# Tuning an antibody against a DUF3006 protein

The starting design was an antibody Fv that sat against a DUF3006 domain-containing protein from Bacillota, with loops from both chains resting on the target's strands and a neighbouring helix.

Target: MKTVSIDRFEGKYAVCEDKDGGLFGIESAELPEGAKEGTVLQIDDTEGILQIDQQETDRRRKQNARLQNDVFSR

Starting design: VH: EVQLVQSGAEVKKPGSSVKVSCKASGGTFSEDTFSWVRQAPGQGLEWMGVINLLFGTLNYAQKFQGRVTITADESTSTAYMELSSLRSEDTAVYYCARGLEGRLDLLYWGQGTLVTVSS VL: NFMLTQPHSVSESPGKTVTISCTRSSGDILKISVQWYQQRPGSAPTTVIYENNKRPSGVPDRFSGSIDSSSNSASLTISGLKTEDEADYYCQSSRTYLLVVVFGGGTKLTVL

Here is the predicted structure of the unmutated complex.
């Protein structure tokens, strides 16, 4: 299992980032329904499974919202 | 104009290695993918592997894992495929193919390189 | 991963229309992007369709691609068939997050 997040969309693919900061692309047609910027995906290289990790997606969104509020609450 | 020009035909003995080059012109070499595809006489197209230069990633078809090495040299805009431990069934035309901007649609093809493996 | 299955051969007369199928063995045809290549005898393949239904510059509009979700297949259609269309045709797709390319077995088109 490999955990990646969608950084942005460019043309026909989502640019994704792995835990080490490496970038790679996934074609938009291959994405699970509901995937968007900030979505965390789980990839099973052996079985070829690609699915949303909603729990980790939500956790990271909460973390990012807290950081943004700290920056802008000055 | 995108063009792919491959190295010339080779005759090899069983057990040896071959390294085929694919010189690319046009487009932006460092943003593209380069796949290697072979075709034995009278047979269909067989994918061997790909290097994705946009993301710096690489994969090989399971059949060739351990025998194939795909590399690229950005300074010469040249992709390479090396196949080791050659056998007679490796006799084929070897093609490089290029996808633009990290895509795996094989839009442009080299002219092919015949590799003959015989004793 | 999946396989792409093509008929081994098809034939049709000049001026007629032929359709070559490409069926995905497992998973949804709508989740992949299908390309089609033409290979004349003794020549390298050339792209006639990419992204399911798009033609590269220089490919005549009598070549078209389509997707049928009910049969889980892609199709290459050649209308106004010419003798120069006699070639082998391959469908191809990929799993980009696995860096895997998949080819169909090829279809020999004979123009009689």
């Amino acid at each position: 299992m490999k955990t990646v997040s969608i950084d942005r969309f460019e043309g026909k693919y989502a640019v994704c980032e792995d835990k080490d900061g490496g970038l790679f692309g996934i074609e938009s047609a291959e994405l699970p329904e509901g995937a968007k910027e900030g979505t965390v995906l789980q990839i099973d290289d052996t079985e070829g499974i690609l699915q949303i990790d909603q729990q980790e997606t939500d956790r990271r969104r909460k973390q990012n919202a807290r950081l943004q509020n700290d920056v802008f609450s000055r | 104009e995108v063009q792919l020009v491959q190295s010339g035909a080779e005759v090899k003995k069983p057990g040896s290695s071959v390294k085929v080059s694919c010189k690319a012109s046009g487009g932006t070499f460092s943003e593209d993918t380069f796949s290697w595809v072979r075709q034995a006489p009278g047979q269909g197209l067989e994918w061997m592997g790909v290097i994705n230069l946009l993301f710096g990633t690489l994969n090989y078809a399971q059949k060739f894992q351990g025998r194939v090495t795909i590399t690229a040299d950005e300074s010469t805009s040249t992709a390479y495929m090396e196949l080791s431990s050659l056998r007679s069934e490796d006799t084929a035309v070897y093609y490089c193919a290029r996808g633009l901007e990290g895509r795996l649609d094989l839009l442009y093809w080299g002219q092919g390189t015949l590799v003959t493996v015989s004793s | 991963n999946f396989m792409l299955t093509q008929p081994h051969s098809v034939s049709e007369s000049p001026g007629k229309t032929v359709t070559i199928s490409c069926t995905r063995s497992s998973g949804d045809i709508l989740k992949i992007s299908v390309q089609w290549y033409q290979q004349r005898p003794g020549s390298a393949p050339t792209t006639v369709i990419y992204e399911n239904n798009k033609r590269p510059s220089g490919v005549p509009d009598r070549f078209s691609g389509s997707i049928d979700s009910s049969s889980n297949s892609a199709s290459l259609t050649i209308s106004g068939l010419k003798t120069e269309d006699e070639a082998d045709y391959y469908c191809q797709s990929s799993r980009t997050y696995l860096l895997v390319v998949v080819f169909g077995g090829g279809t020999k088109l004979t123009v009689l």

Antibody residues carry H: or L: for the heavy or light chain, and unprefixed residues belong to the target. Numbering runs sequentially along each chain. All structures and outcomes here were computed, and none was measured in an experiment.

In CDR-H2, H:Leu54 leaned on Tyr13, while H:Phe55 lay across Tyr13, Val15, Leu23, Phe24 and Gly25. In CDR-L3, L:Thr96 met Glu27 and Glu30, L:Tyr97 covered a largely hydrophobic patch, and L:Arg95 reached the backbone of Gly48. Elsewhere, L:Lys31 hydrogen-bonded to the target's backbone, and L:Glu51 formed a salt bridge with Lys12, which also lay near the like-charged L:Lys54.

Each mutant was compared with the parent sequence, meaning the best design up to that point.

## 1. H:Phe55 to Thr

Changing H:Phe55 to Thr was predicted to weaken binding. The phenyl ring had spanned the strand surface around Tyr13 and Phe24, and without it the antibody could not be placed reliably. Threonine was probably too small to cover that area.

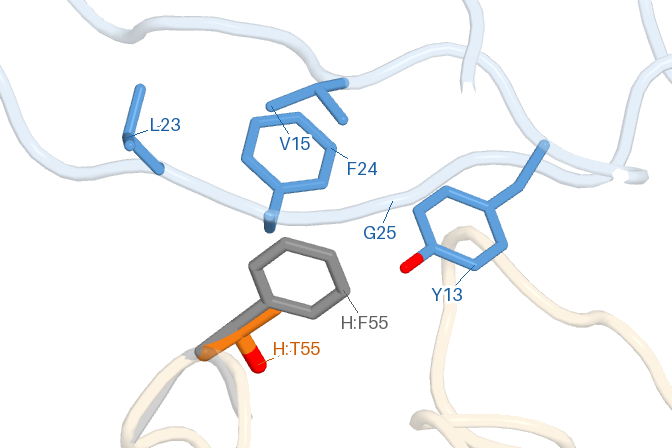
H:Phe55 to Thr, overlaid on the parent pose, with the old side chain gray, the new one orange, and target Tyr13, Val15, Leu23, Phe24 and Gly25 blue. Dashes in these pictures mark polar contacts in a single prediction; only those that persist from model to model count as bonds in the text.

## 2. L:Lys31 to Leu

With L:Lys31 to Leu in CDR-L1, the modelled interaction got weaker. Lysine had donated a hydrogen bond to the backbone of target Leu31, which leucine's side chain cannot do. The mutant's pose was uncertain, however, so the cause remained unclear.

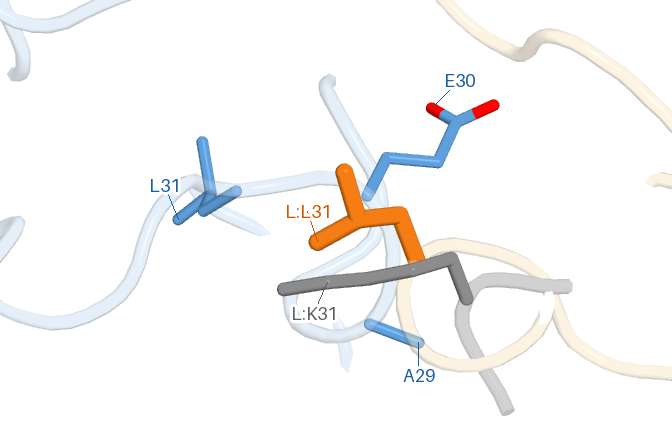
L:Lys31 to Leu beside target Ala29, Glu30 and Leu31.

## 3. H:Leu54 to Val

H:Leu54 to Val left predicted binding about the same. Leucine had rested against Tyr13, whereas the shorter valine only grazed it, suggesting that this contact contributed little. The parent sequence kept leucine.

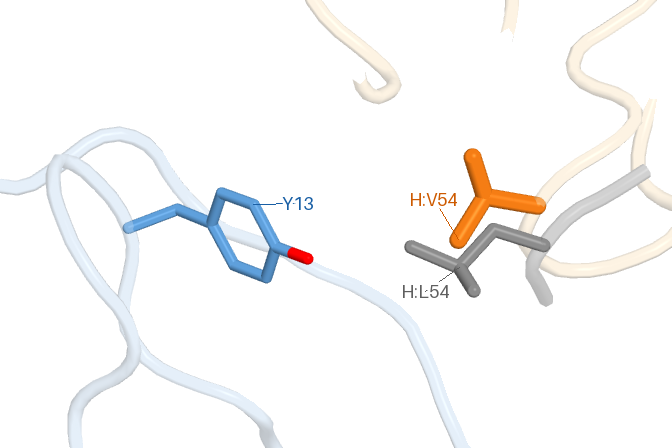
H:Leu54 to Val next to target Tyr13.

## 4. H:Glu101 to Tyr

In CDR-H3, H:Glu101 to Tyr made little difference to the modelled interaction and was not kept. Glutamate had only brushed Tyr13, and tyrosine found no lasting partner. The backbone of H:Gly102 gained a hydrogen bond to Tyr13, while L:Glu51 lost its packing against Lys12, shifts that may have offset each other.

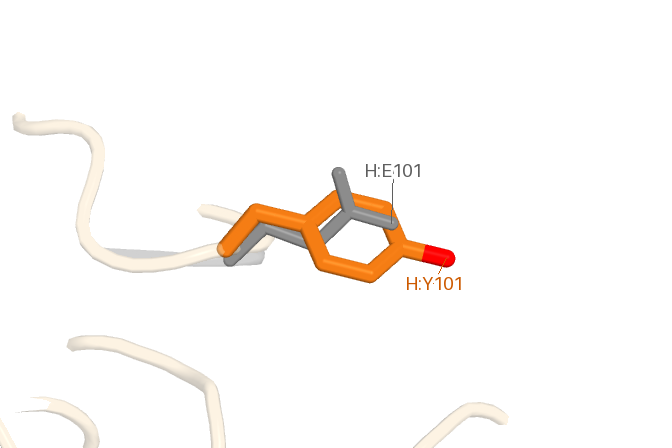
H:Glu101 to Tyr, with no target residue near enough to draw.

## 5. L:Tyr97 to Gln

The modelled interaction weakened on changing L:Tyr97 to Gln. Tyrosine had nestled among Ile26, Glu30, Ile43, Gly48 and Leu50 and hydrogen-bonded to the Gly48 backbone. No dependable pose emerged with glutamine, whose flexible, polar side chain was probably a poor match for this greasy patch.

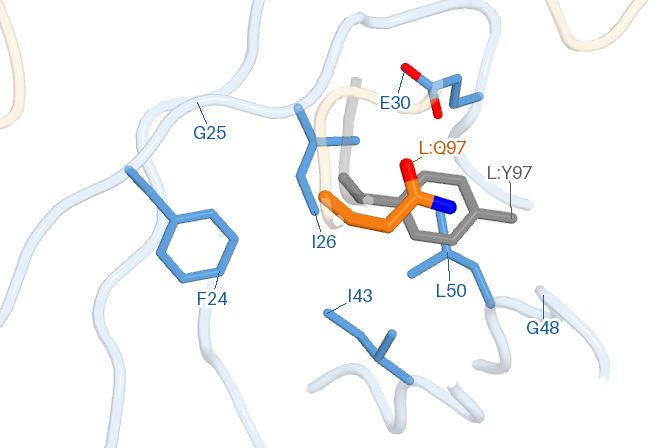
L:Tyr97 to Gln among target residues including Ile26, Glu30, Ile43, Gly48 and Leu50.

## 6. H:Phe55 to Val

H:Phe55 to Val was predicted to weaken binding. The ring's fit against Tyr13 and the neighbouring strand gave way to an uncertain placement of the antibody. Valine resembles threonine in shape but is nonpolar, so hydrophobicity alone seemed insufficient without the ring's reach and flat face.

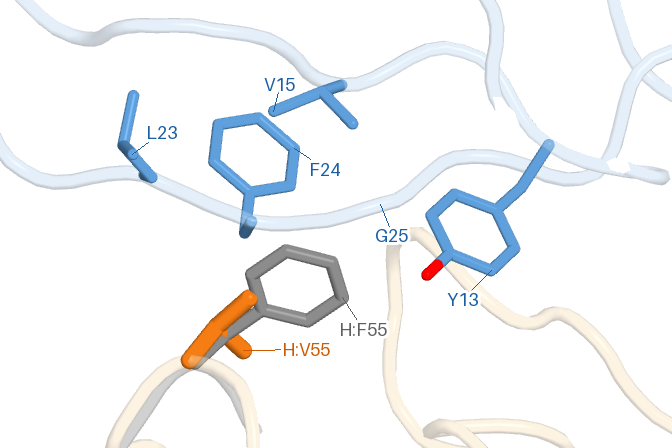
H:Phe55 to Val, overlaid on the parent pose, with target Tyr13, Val15, Leu23, Phe24 and Gly25.

## 7. L:Arg95 to Leu

With L:Arg95 to Leu, the modelled interaction got much stronger, and this mutant became the parent sequence. Arginine's hydrogen bond to the Gly48 backbone disappeared, leucine only skimmed Glu30, and the backbone of L:Tyr97 gained a hydrogen bond to Glu30. Leucine's own contacts did not explain so large a gain; perhaps it let CDR-L3 settle more comfortably.

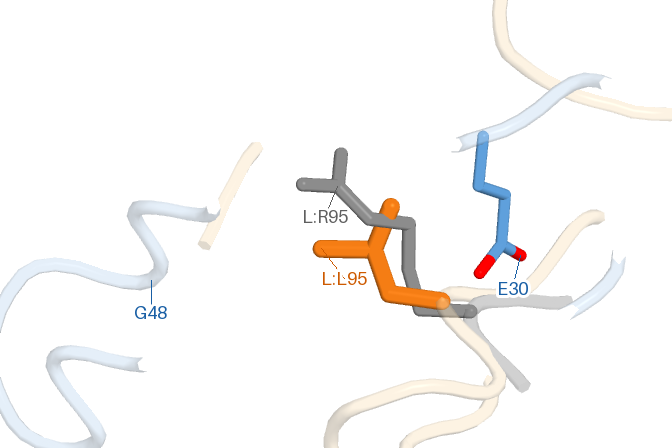
L:Arg95 to Leu near target Glu30 and Gly48.

## 8. L:Ser94 to Tyr

Changing L:Ser94 to Tyr was predicted to strengthen binding and was carried forward. Serine had hardly reached Glu30, whereas tyrosine both packed against Glu27 and hydrogen-bonded to it. A long ring tipped with a hydroxyl suits a glutamate, and this apparently outweighed the loss of the backbone hydrogen bond from L:Tyr97 to Glu30.

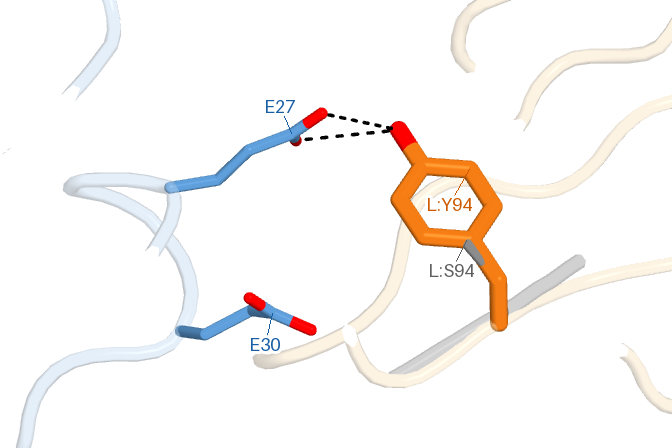
L:Ser94 to Tyr with target Glu27 and Glu30.

## 9. L:Thr96 to Arg

L:Thr96 to Arg made the modelled interaction much weaker. Threonine had fitted against Glu27 and Glu30, hydrogen-bonding to the backbone of the former and engaging the latter through both its side chain and backbone. The mutant had no well-defined pose. Despite the nearby acids, arginine was probably too bulky for a site suited to a small hydroxyl.

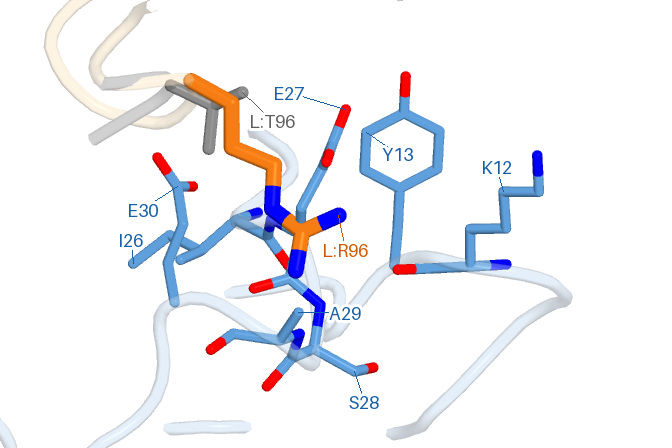
L:Thr96 to Arg, overlaid on the parent pose, with target Lys12, Tyr13 and Ile26 through Glu30.

## 10. L:Tyr97 to Ile

Predicted binding weakened with L:Tyr97 to Ile. Isoleucine still touched Ile43, Gly48 and Leu50 and gained a backbone hydrogen bond to Glu30, but it gave up the Gly48 hydrogen bond and the packing against Ile26 and Glu30. L:Leu95 now pressed against Glu30 in place of L:Thr96, and H:Arg103 lost a salt bridge with Glu27. The branched side chain seemed to fill the patch less completely than a ring.

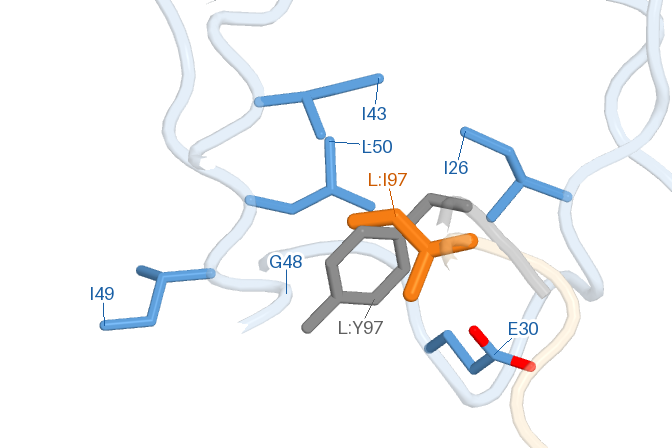
L:Tyr97 to Ile among target Ile26, Glu30, Ile43 and Gly48 through Leu50.

## 11. H:Phe55 to Ser

The change of H:Phe55 to Ser weakened the modelled interaction. In this parent sequence the ring lay on Tyr13, Phe24 and Gly25, while serine made no persistent contact. L:Tyr97 regained its backbone hydrogen bond to Glu30, but the salt bridge between H:Arg103 and Glu27 was lost. Like threonine and valine, serine appeared too short to replace the ring.

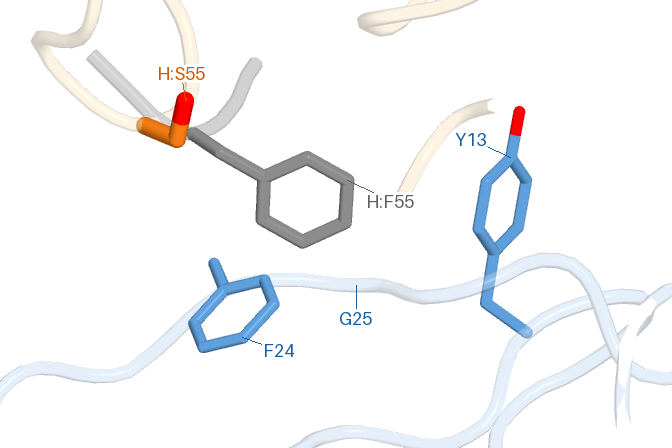
H:Phe55 to Ser facing target Tyr13, Phe24 and Gly25.

## 12. L:Leu95 to Arg

Reverting L:Leu95 to Arg was predicted to weaken binding greatly. Leucine had made only glancing contact with Glu30 and Gly48, and arginine formed a salt bridge with Glu30, so the contacts did not account for the result. It did agree with mutant 7, and it showed that an attractive charge pair need not improve a design.

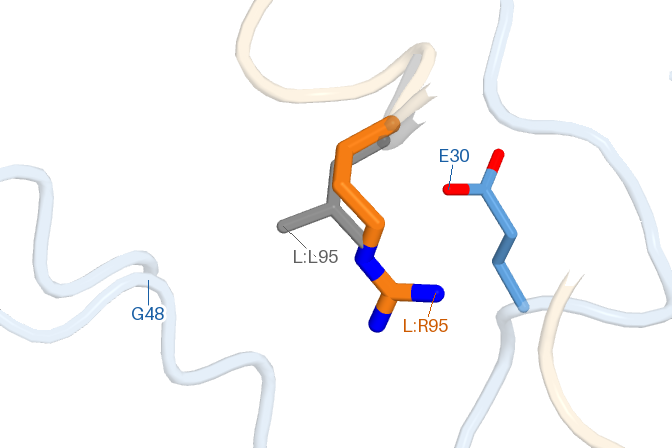
L:Leu95 to Arg beside target Glu30 and Gly48.

## 13. L:Lys31 to Val

After L:Lys31 to Val, the modelled interaction was essentially unchanged, and lysine stayed. The hydrogen bond to the backbone of target Leu31 gave way to faint contact with Ala29 and Glu30, while L:Tyr97 picked up its backbone bond to Glu30. Lysine's bond thus looked dispensable here. Leucine had fared worse, but in a different parent sequence.

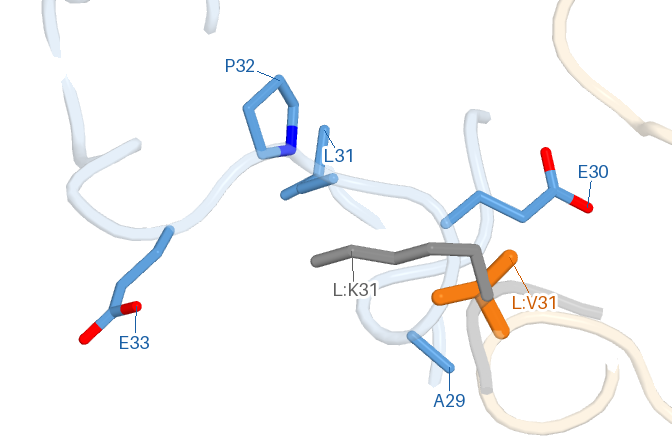
L:Lys31 to Val alongside target Ala29 through Glu33.

## 14. L:Thr96 to Ser

L:Thr96 to Ser had little effect on predicted binding and was not adopted. Serine preserved the hydrogen bonds to Glu30 and the Glu27 backbone, although it lost threonine's packing against both residues. The hydroxyl therefore seemed to matter more than the methyl group.

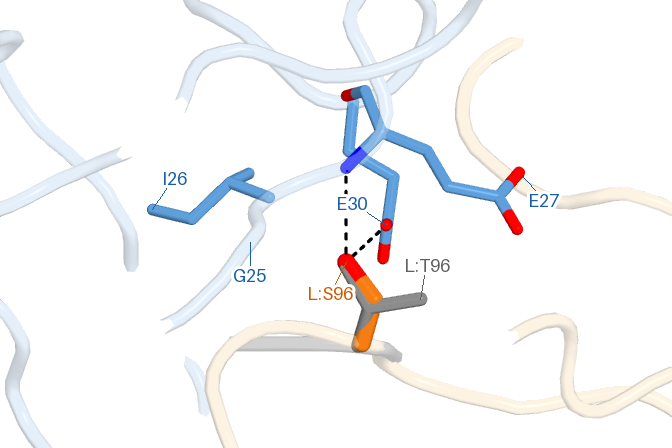
L:Thr96 to Ser with target Gly25, Ile26, Glu27 and Glu30.

## 15. H:Leu54 to Asn

The modelled interaction held steady with H:Leu54 to Asn, so the parent sequence stood. Leucine by now only grazed Tyr13, and asparagine made no consistent contact. Together with the valine mutant, this suggested a tolerant position at the edge of the interface.

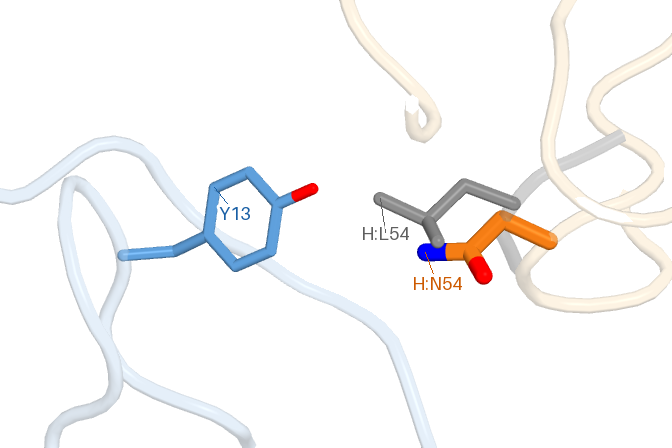
H:Leu54 to Asn near target Tyr13.

## 16. L:Tyr97 to Phe

Changing L:Tyr97 to Phe was predicted to strengthen binding, giving a new parent sequence. Removing the hydroxyl cost the hydrogen bond to Gly48, but the ring kept its packing partners and added Ile49, and its backbone bonded to Glu30. Without a polar tip to accommodate, the ring may have seated better in the hydrophobic patch.

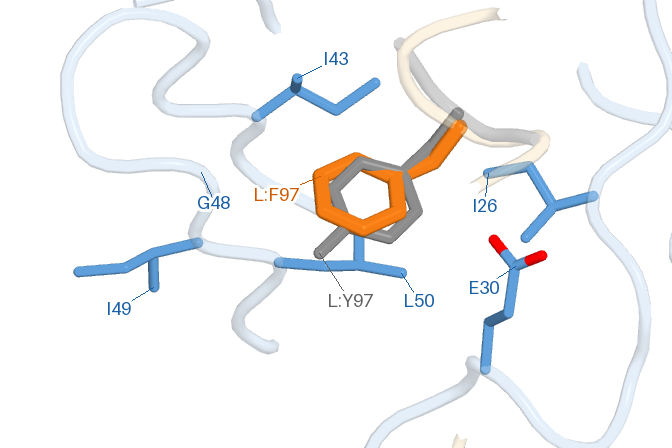
L:Tyr97 to Phe among target Ile26, Glu30, Ile43, Gly48, Ile49 and Leu50.

## 17. L:Phe97 to Gly

With L:Phe97 to Gly, the modelled interaction got much weaker. All the ring's packing vanished, leaving only the backbone hydrogen bond to Glu30. L:Leu95 gained packing against Gly48 and L:Leu98 against Ile43, and the backbones of L:Asn1 and Thr46 formed a hydrogen bond. These additions evidently could not make up for the missing ring.

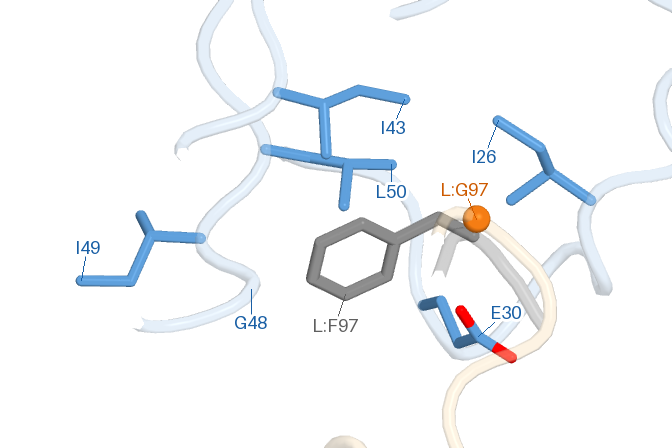
L:Phe97 to Gly with target Ile26, Glu30, Ile43 and Gly48 through Leu50.

## The resulting design and what the target wants

The best design was mutant 16, which combined L:Ser94 to Tyr, L:Arg95 to Leu and L:Tyr97 to Phe, all in CDR-L3. Its interface was modelled with confidence, and its predicted binding was much stronger than at the start.

Final design: VH: EVQLVQSGAEVKKPGSSVKVSCKASGGTFSEDTFSWVRQAPGQGLEWMGVINLLFGTLNYAQKFQGRVTITADESTSTAYMELSSLRSEDTAVYYCARGLEGRLDLLYWGQGTLVTVSS VL: NFMLTQPHSVSESPGKTVTISCTRSSGDILKISVQWYQQRPGSAPTTVIYENNKRPSGVPDRFSGSIDSSSNSASLTISGLKTEDEADYYCQSYLTFLLVVVFGGGTKLTVL

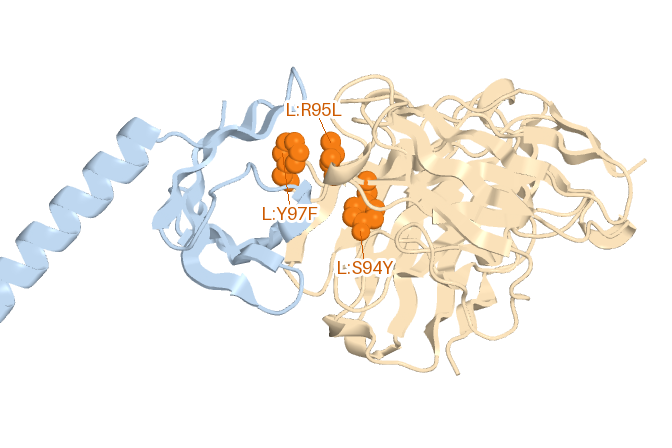
The final complex, with the target pale blue, the antibody pale orange and the side chains that differ from the start as orange spheres.

The predictions favored aromatic rings on two separate surfaces: H:Phe55 on the strands around Tyr13 and Phe24, and L:Phe97 on the hydrophobic patch around Ile26, Ile43 and Leu50. Every smaller replacement tried at either position fared worse, and phenylalanine outperformed tyrosine at L:97.

At the acidic Glu27 and Glu30, the predictions favored neutral hydrogen-bond donors, with tyrosine at L:94 and a compact threonine or serine at L:96. Leucine was preferred between them at L:95. Arginine was the residue to avoid at both L:95 and L:96, however inviting the nearby negative charge looked.

Backbone hydrogen bonds from CDR-H3 to Tyr13 and the salt bridge from L:Glu51 to Lys12 also featured in the modelled interface. H:54 and H:101 tolerated the changes tried, while L:31 gave mixed results. Overall, the predictions favored a binder that covers the nonpolar surfaces with rings and meets the acids with well-placed hydroxyls.